How can a small protein grip a surface made largely of β-strands, where greasy side chains sit among charged ones and backbone groups need hydrogen-bond partners? That is the problem posed by this site on a PqqD family protein from Chromatiales. All structures and effects on binding described here are computed, not measured.

The target sequence: MCMPLSPSTLLQLHTDIRQTRVSDEGIILRQEDGEILVVNEVAIRFVELIDGNRNLDELTDILLQEYKVDRSTLADDLAEYASELISHNVLSITAS

The starting design, an 85-residue minibinder: QKEYEDENRFDPDSYLESAKFALRFLREYKKKLKGKEFIKFSDYIKAMYEKVKNEKDPKIKKRMEKGELVGLKMLAKNLGVEIEN

Each design is made from the best so far, called the incumbent, and compared with it. Changes are always in the binder.

## Two loop positions

What does p.Glu37Asp + p.Lys40Pro do? Glu37 only grazes target Ile36 and Leu37, while Lys40 hydrogen-bonds to the backbone of target Asp33 and rests on Glu35. The design ranks lower, with no reliable pose. Proline cannot supply that hydrogen bond, though either change could be responsible.

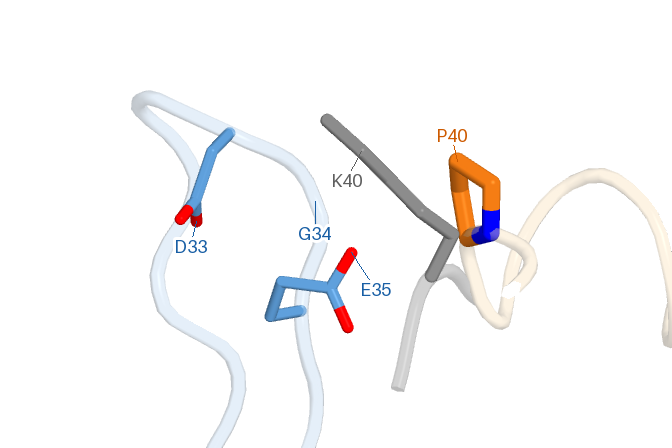
The p.Lys40Pro change near target Asp33, Gly34 and Glu35, with the old side chain gray, the new one orange and target residues blue. Here and below, any dashes link polar atoms that lie close in one sampled model; only those that persist from model to model count as bonds in the text.

## Reversing a charge

Does p.Glu37Arg make a difference at this lightly touching loop position? Computed binding is about level, so the incumbent stays. Arg37 lies against target Leu37 and forms a salt bridge with Glu84. Exposed ion pairs often gain little over contact with water, which may apply here.

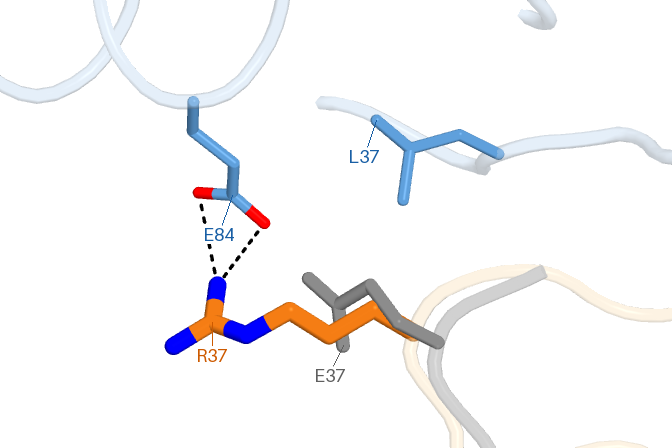
The p.Glu37Arg change beside target Leu37 and Glu84.

## Glycine and a longer amide

How does p.Glu37Gly + p.Asn78Gln fare? Glu37 makes little contact, but Asn78, in the fourth helix, touches and hydrogen-bonds to target Thr20. This is a poorer predicted binder, and its placement is uncertain. Glycine may loosen the loop, or glutamine may overreach Thr20.

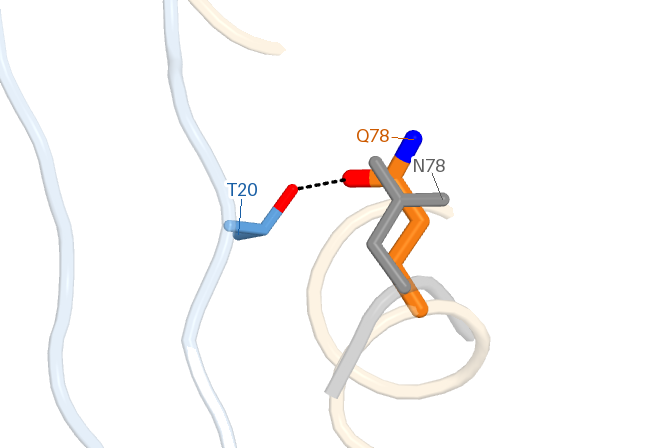
The p.Asn78Gln change beside target Thr20.

## Where the loop meets the third helix

What follows from p.Lys40Tyr + p.Phe41Leu? Lys40 contacts target Asp33 and Glu35; Phe41 covers target Ile36 and shares a backbone hydrogen bond with Gly34. Computed binding goes down, and no dependable pose emerges. Losing a positive charge beside acidic residues is a plausible cause, but the changes are not separated.

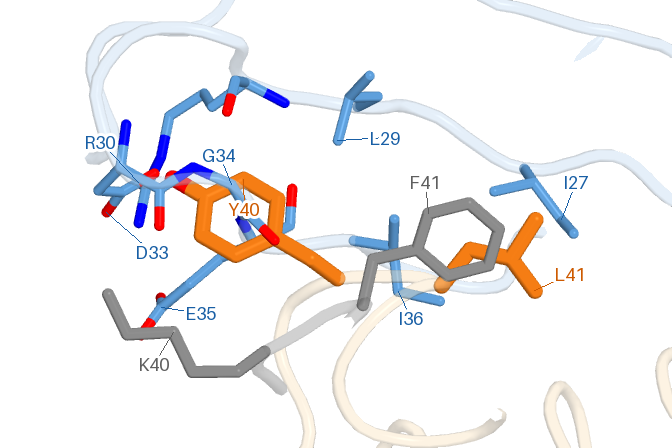
The p.Lys40Tyr + p.Phe41Leu changes, overlaid on the incumbent's pose near target Asp33, Gly34, Glu35 and Ile36.

## An acid in the fourth helix

What happens with p.Leu75Glu, where the leucine leans on target Ile27? The design ranks lower and cannot be placed with confidence. A carboxylate pressed against isoleucine would probably give up water without finding a polar partner.

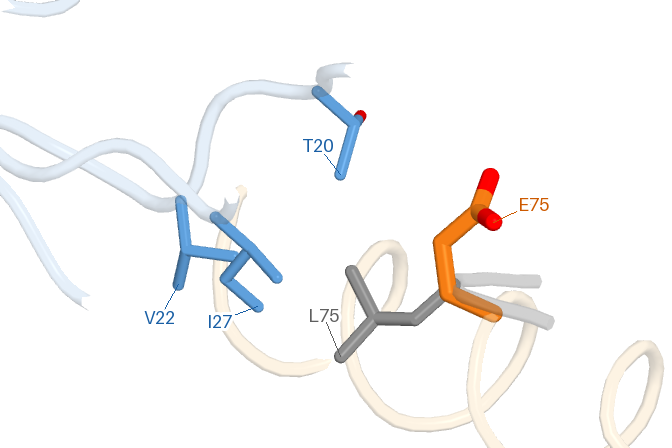
The p.Leu75Glu change near target Thr20, Val22 and Ile27.

## Two hydrophobic swaps

And p.Phe41Leu + p.Leu75Ile? Phe41 meets target Gly34 and Ile36, and Leu75 meets target Ile27. The result is a better predicted binder and becomes the incumbent. Leu41 keeps the backbone bond and the packing, while Ile75 reaches Val22 as well as Ile27. That broader nonpolar contact may help, although neither change is tested alone.

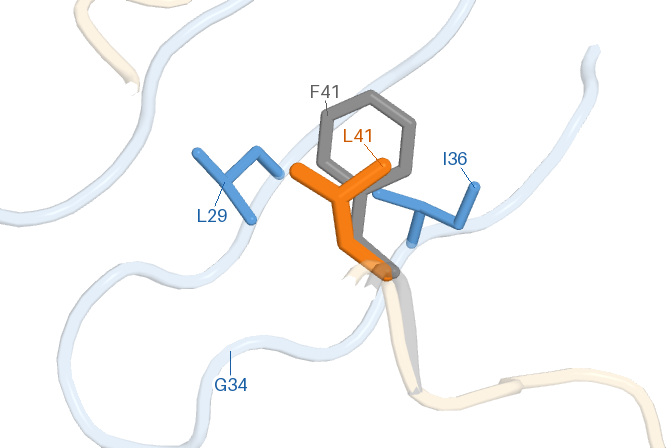
The p.Phe41Leu change near target Leu29, Gly34 and Ile36.

## Two basic residues

What comes of p.Arg27Lys + p.Lys40Pro? Arg27, in the second helix, forms a salt bridge with target Glu25, and Lys40 bonds to target Asp33. This design ranks lower. Lys27 keeps the bridge and adds Val38, but Pro40 retains only Glu35. Despite new contacts elsewhere, binder Leu23 leaves target Val38 and binder Leu26 leaves target Ile36, suggesting a less favorable seating.

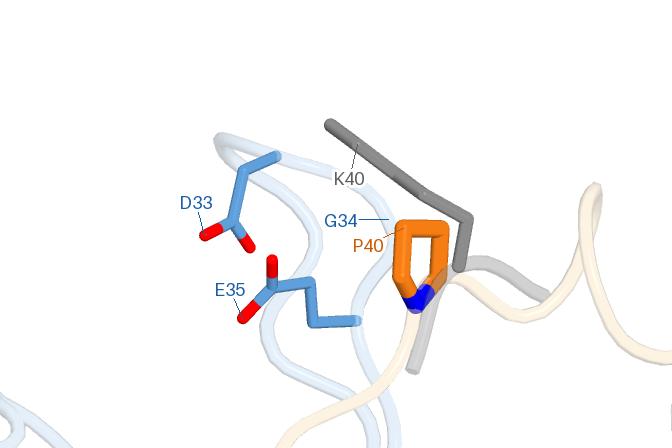
The p.Lys40Pro change beside target Asp33, Gly34 and Glu35.

## A ring at position 79

How does the site respond to p.Leu79Tyr? Leu79, in the fourth helix, nestles against target Arg18, Gln19, Thr20 and Leu29. Computed binding goes down sharply, leaving no trustworthy pose. Tyrosine's rigid ring and hydroxyl probably fit poorly in the space leucine occupies.

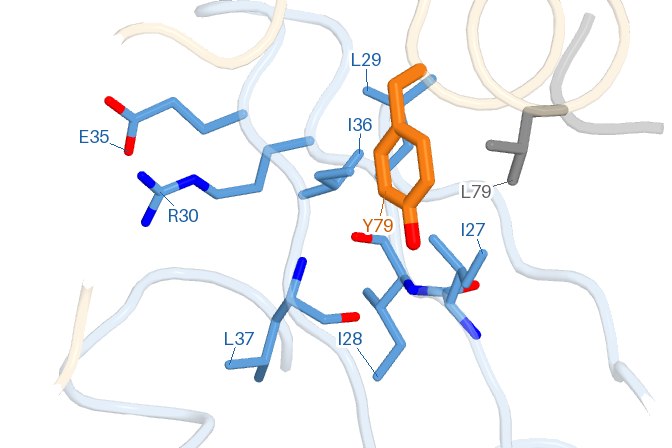
The p.Leu79Tyr change, overlaid on the incumbent's pose near target Ile27, Leu29 and Ile36.

## Along the second helix

What about p.Leu26Met + p.Lys30Asn? Leu26 sits on target Ile36 and Val38, whereas Lys30 just brushes target Leu37 and Val38. The pair makes a poorer predicted binder. Met26 holds only Val38, and Asn30 has no lasting contact. Binder Tyr44 and Val81 gain contacts, but Ile39 and Asn78 lose packing, so the cost may lie in a shifted fit.

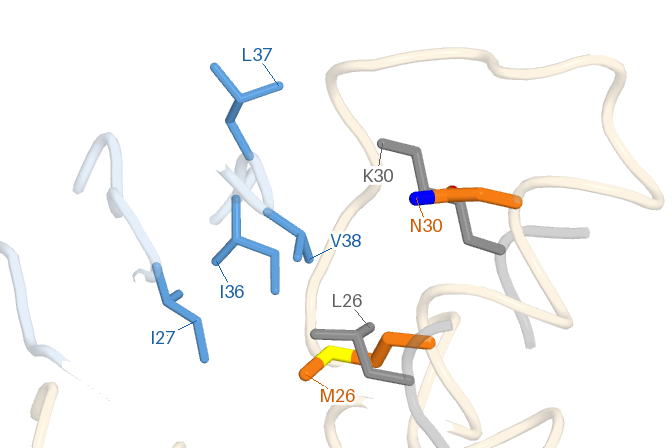
The p.Leu26Met + p.Lys30Asn changes near target Ile27, Ile36, Leu37 and Val38.

## A shorter acid

What does p.Glu37Asp do by itself? In this incumbent, Glu37 lies near the similarly charged target Glu84. The design ranks far lower and has no reliable pose. The charge is unchanged, and the contacts do not explain so large a drop.

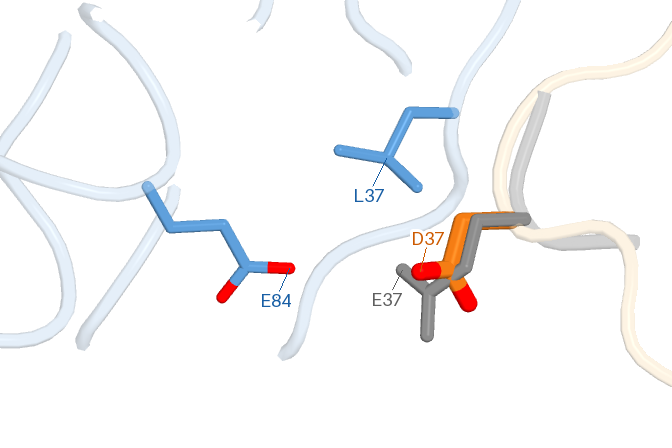
The p.Glu37Asp change beside target Leu37 and Glu84.

## Aspartate at position 23

What is the effect of p.Leu23Asp? Leu23, in the second helix, spans target Val22, Glu25, Ile27 and Val38. This is a much poorer predicted binder, without a settled placement. Aspartate likely removes hydrophobic packing while bringing negative charge close to Glu25.

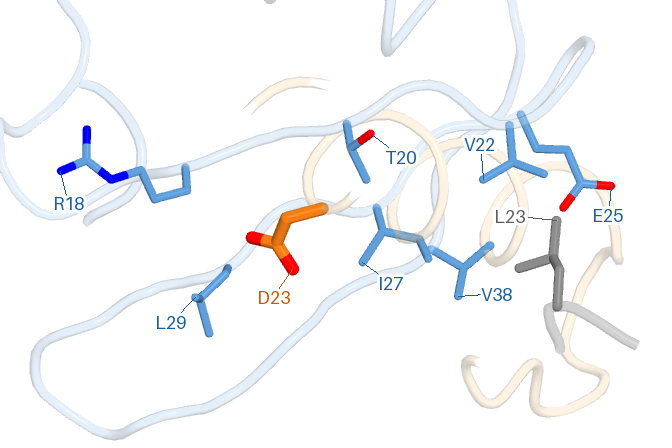
The p.Leu23Asp change, overlaid on the incumbent's pose near target Val22, Glu25, Ile27 and Val38.

## Two swaps that keep their charges

How does p.Arg27Lys + p.Glu37Asp compare? Arg27 pairs with target Glu25, and Glu37 neighbors target Glu84. Computed binding goes up, and both changes are carried forward. Lys27 preserves the salt bridge, and Asp37 remains near Glu84. Binder Leu26 gains target Ile27, while binder Phe38 loses target Ile36. Since p.Glu37Asp alone ranks far lower, its effect appears to depend on context, in a way the contacts leave unclear.

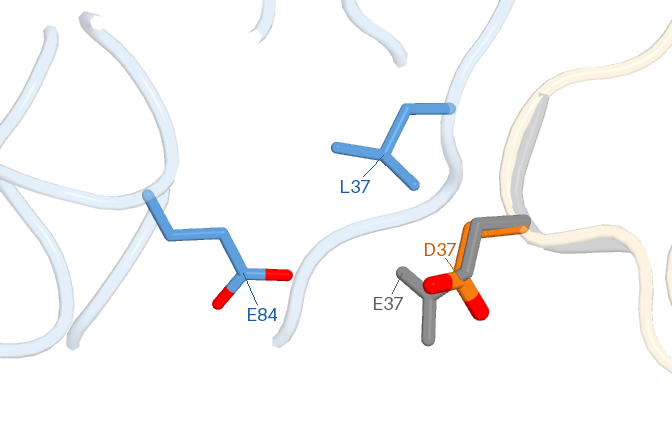
The p.Glu37Asp change near target Leu37 and Glu84.

## An aromatic and an amide

Where does p.Phe38Ile + p.Asn78Lys lead? Phe38, in the loop, lies against target Arg30, Glu35, Leu37, His88 and Val90; Asn78 hydrogen-bonds to target Thr20. The design ranks far lower, and no convincing pose is found. Isoleucine may underfill the ring's pocket, and lysine may miss Thr20, but their shares are unknown.

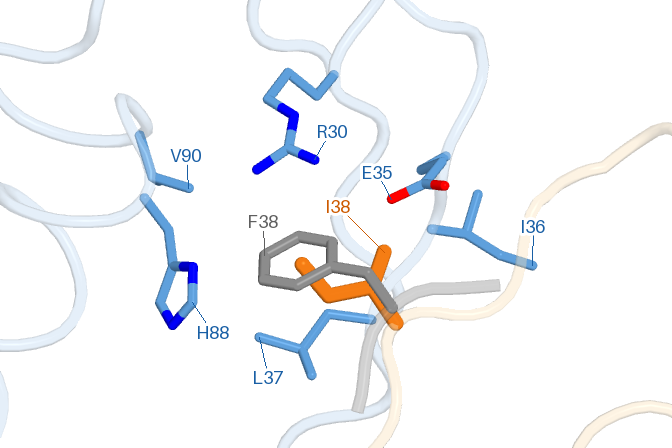
The p.Phe38Ile change, overlaid on the incumbent's pose near target Arg30, Glu35, Leu37, His88 and Val90.

## Lysine at position 39

What does p.Ile39Lys bring? Ile39, in the loop, meets target Ile36 through both its side chain and a backbone hydrogen bond. Computed binding goes down steeply, and the pose becomes unreliable. Lysine has the same backbone groups, so isoleucine's branched, nonpolar side chain probably matters for packing and for keeping the backbone extended.

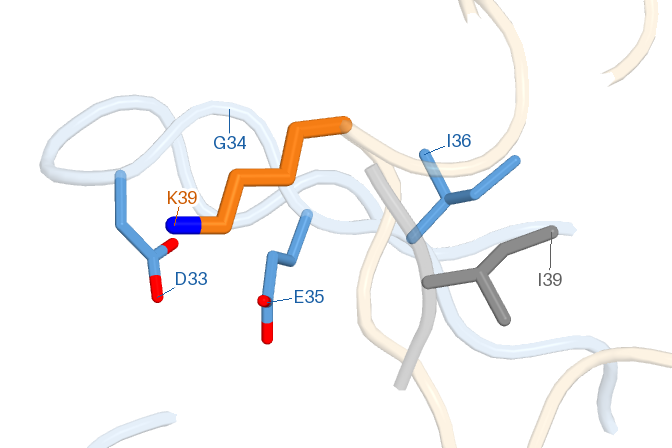
The p.Ile39Lys change, overlaid on the incumbent's pose near target Asp33, Gly34, Glu35 and Ile36.

## Arginine in the second helix

Does p.Phe21Arg matter, given that Phe21 has no persistent contact with the target? The design ranks higher and takes over as incumbent. Arg21 makes no such contact either, so the interface offers no explanation. An effect on the binder's own helix or overall charge is possible.

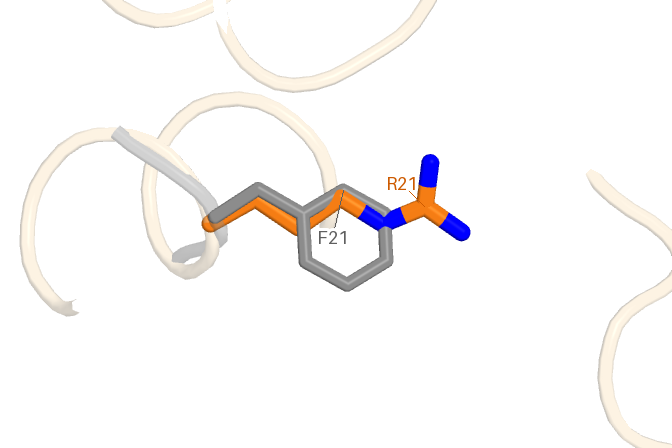
The p.Phe21Arg change, with no target residue close enough to draw.

## A helix position and a loop position

How does p.Tyr15Asn + p.Lys40Pro perform? Tyr15, in the second helix, has no regular target partner, while Lys40 engages target Asp33 and Glu35. It is a much poorer predicted binder. Asn15 also stays clear, and Pro40 lacks the Asp33 bond. Binder Leu23, Leu26 and Ile39 all lose some packing, which new contacts from Lys27 and Tyr44 apparently cannot offset.

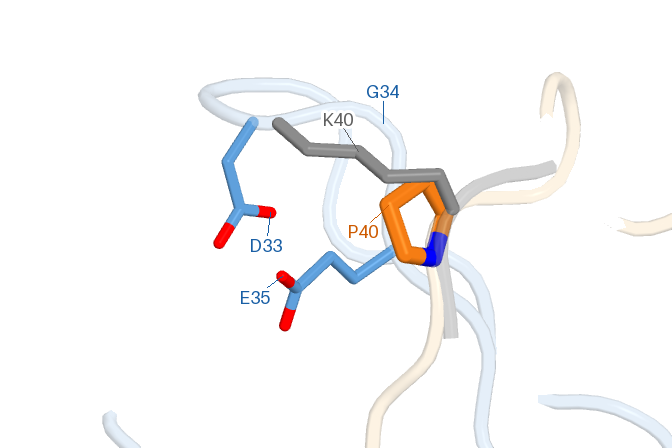
The p.Lys40Pro change near target Asp33, Gly34 and Glu35.

## Proline by itself

What does p.Lys40Pro do alone, in place of the lysine that contacts target Asp33 and Glu35? Computed binding goes down a long way. Pro40 still touches Glu35, but the hydrogen bond is gone, and binder Leu23, Leu26 and Ile39 lose the same packing as before. Proline is thus enough to cause a large predicted loss, perhaps by both removing that bond and reshaping the loop.

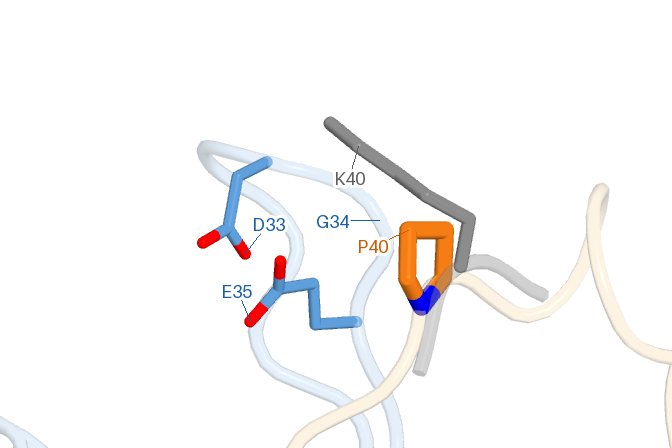
The p.Lys40Pro change with target Asp33, Gly34 and Glu35.

## One base for another

Does anything shift with p.Lys61Arg, at a fourth-helix position with no lasting target contact? The design ranks about the same, and the incumbent is kept. Arg61 also stays off the target, so little effect is expected from a swap that preserves charge.

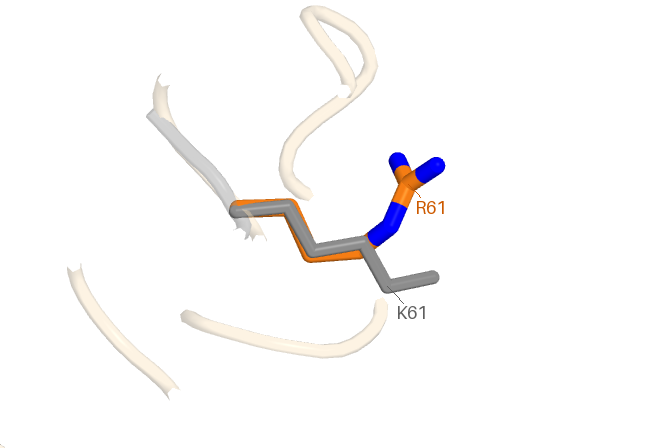
The p.Lys61Arg change, with no target residue near enough to show.

## Arginine in the first helix

What of p.Tyr4Arg, where the tyrosine makes no consistent target contact? Computed binding is essentially unchanged, and the incumbent stands. Arg4 finds no target partner either, which probably explains the indifference.

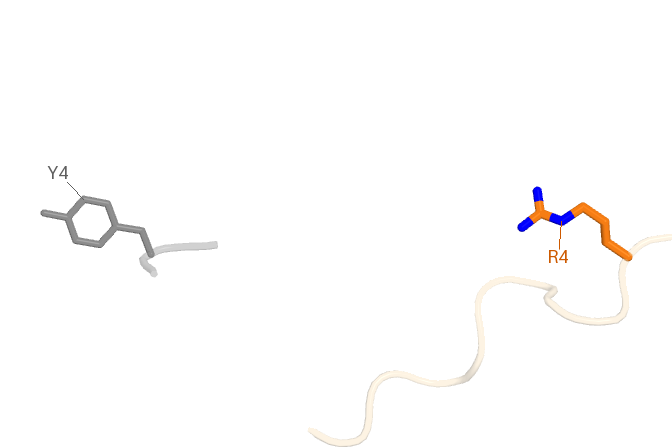
The p.Tyr4Arg change, with the old binder overlaid on the new pose and no target residue in range.

## What the target wants

The best design carries p.Phe21Arg + p.Arg27Lys + p.Glu37Asp + p.Phe41Leu + p.Leu75Ile. It ranks far higher than the start, and its interface is predicted with confidence.

Its sequence: QKEYEDENRFDPDSYLESAKRALRFLKEYKKKLKGKDFIKLSDYIKAMYEKVKNEKDPKIKKRMEKGELVGLKMIAKNLGVEIEN

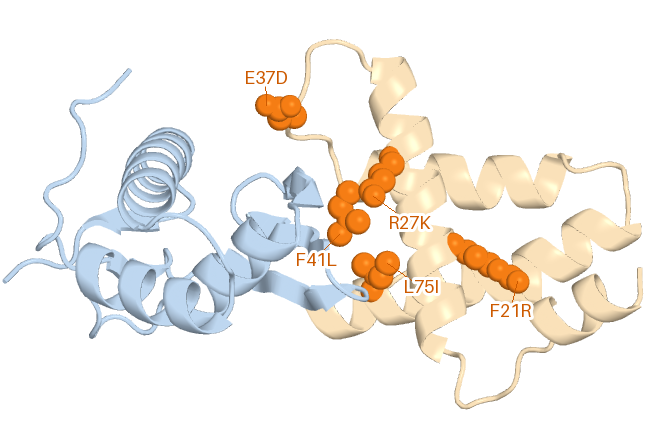
The final complex, with the target pale blue, the binder pale orange and side chains that differ from the start as orange spheres.

The predictions favor aliphatic side chains over the target's hydrophobic strand surface: binder Leu23, Leu26 and Ile75 on target Val22, Ile27, Ile36 and Val38, and binder Leu79 beside target Thr20 and Leu29. They also favor a loop that follows the target's strand, with binder Ile39 and Leu41 making backbone bonds to target Ile36 and Gly34, and binder Lys40 bonding to target Asp33.

The best design also keeps Phe38's ring against target His88 and Val90, Asn78 at target Thr20, and a positive residue at binder position 27 facing target Glu25, although these are varied only alongside other changes. Binder position 37 depends on context, and Arg21 helps the ranking without touching the target.

The models argue against acids at binder positions 23 and 75, lysine at 39, proline at 40 and tyrosine at 79.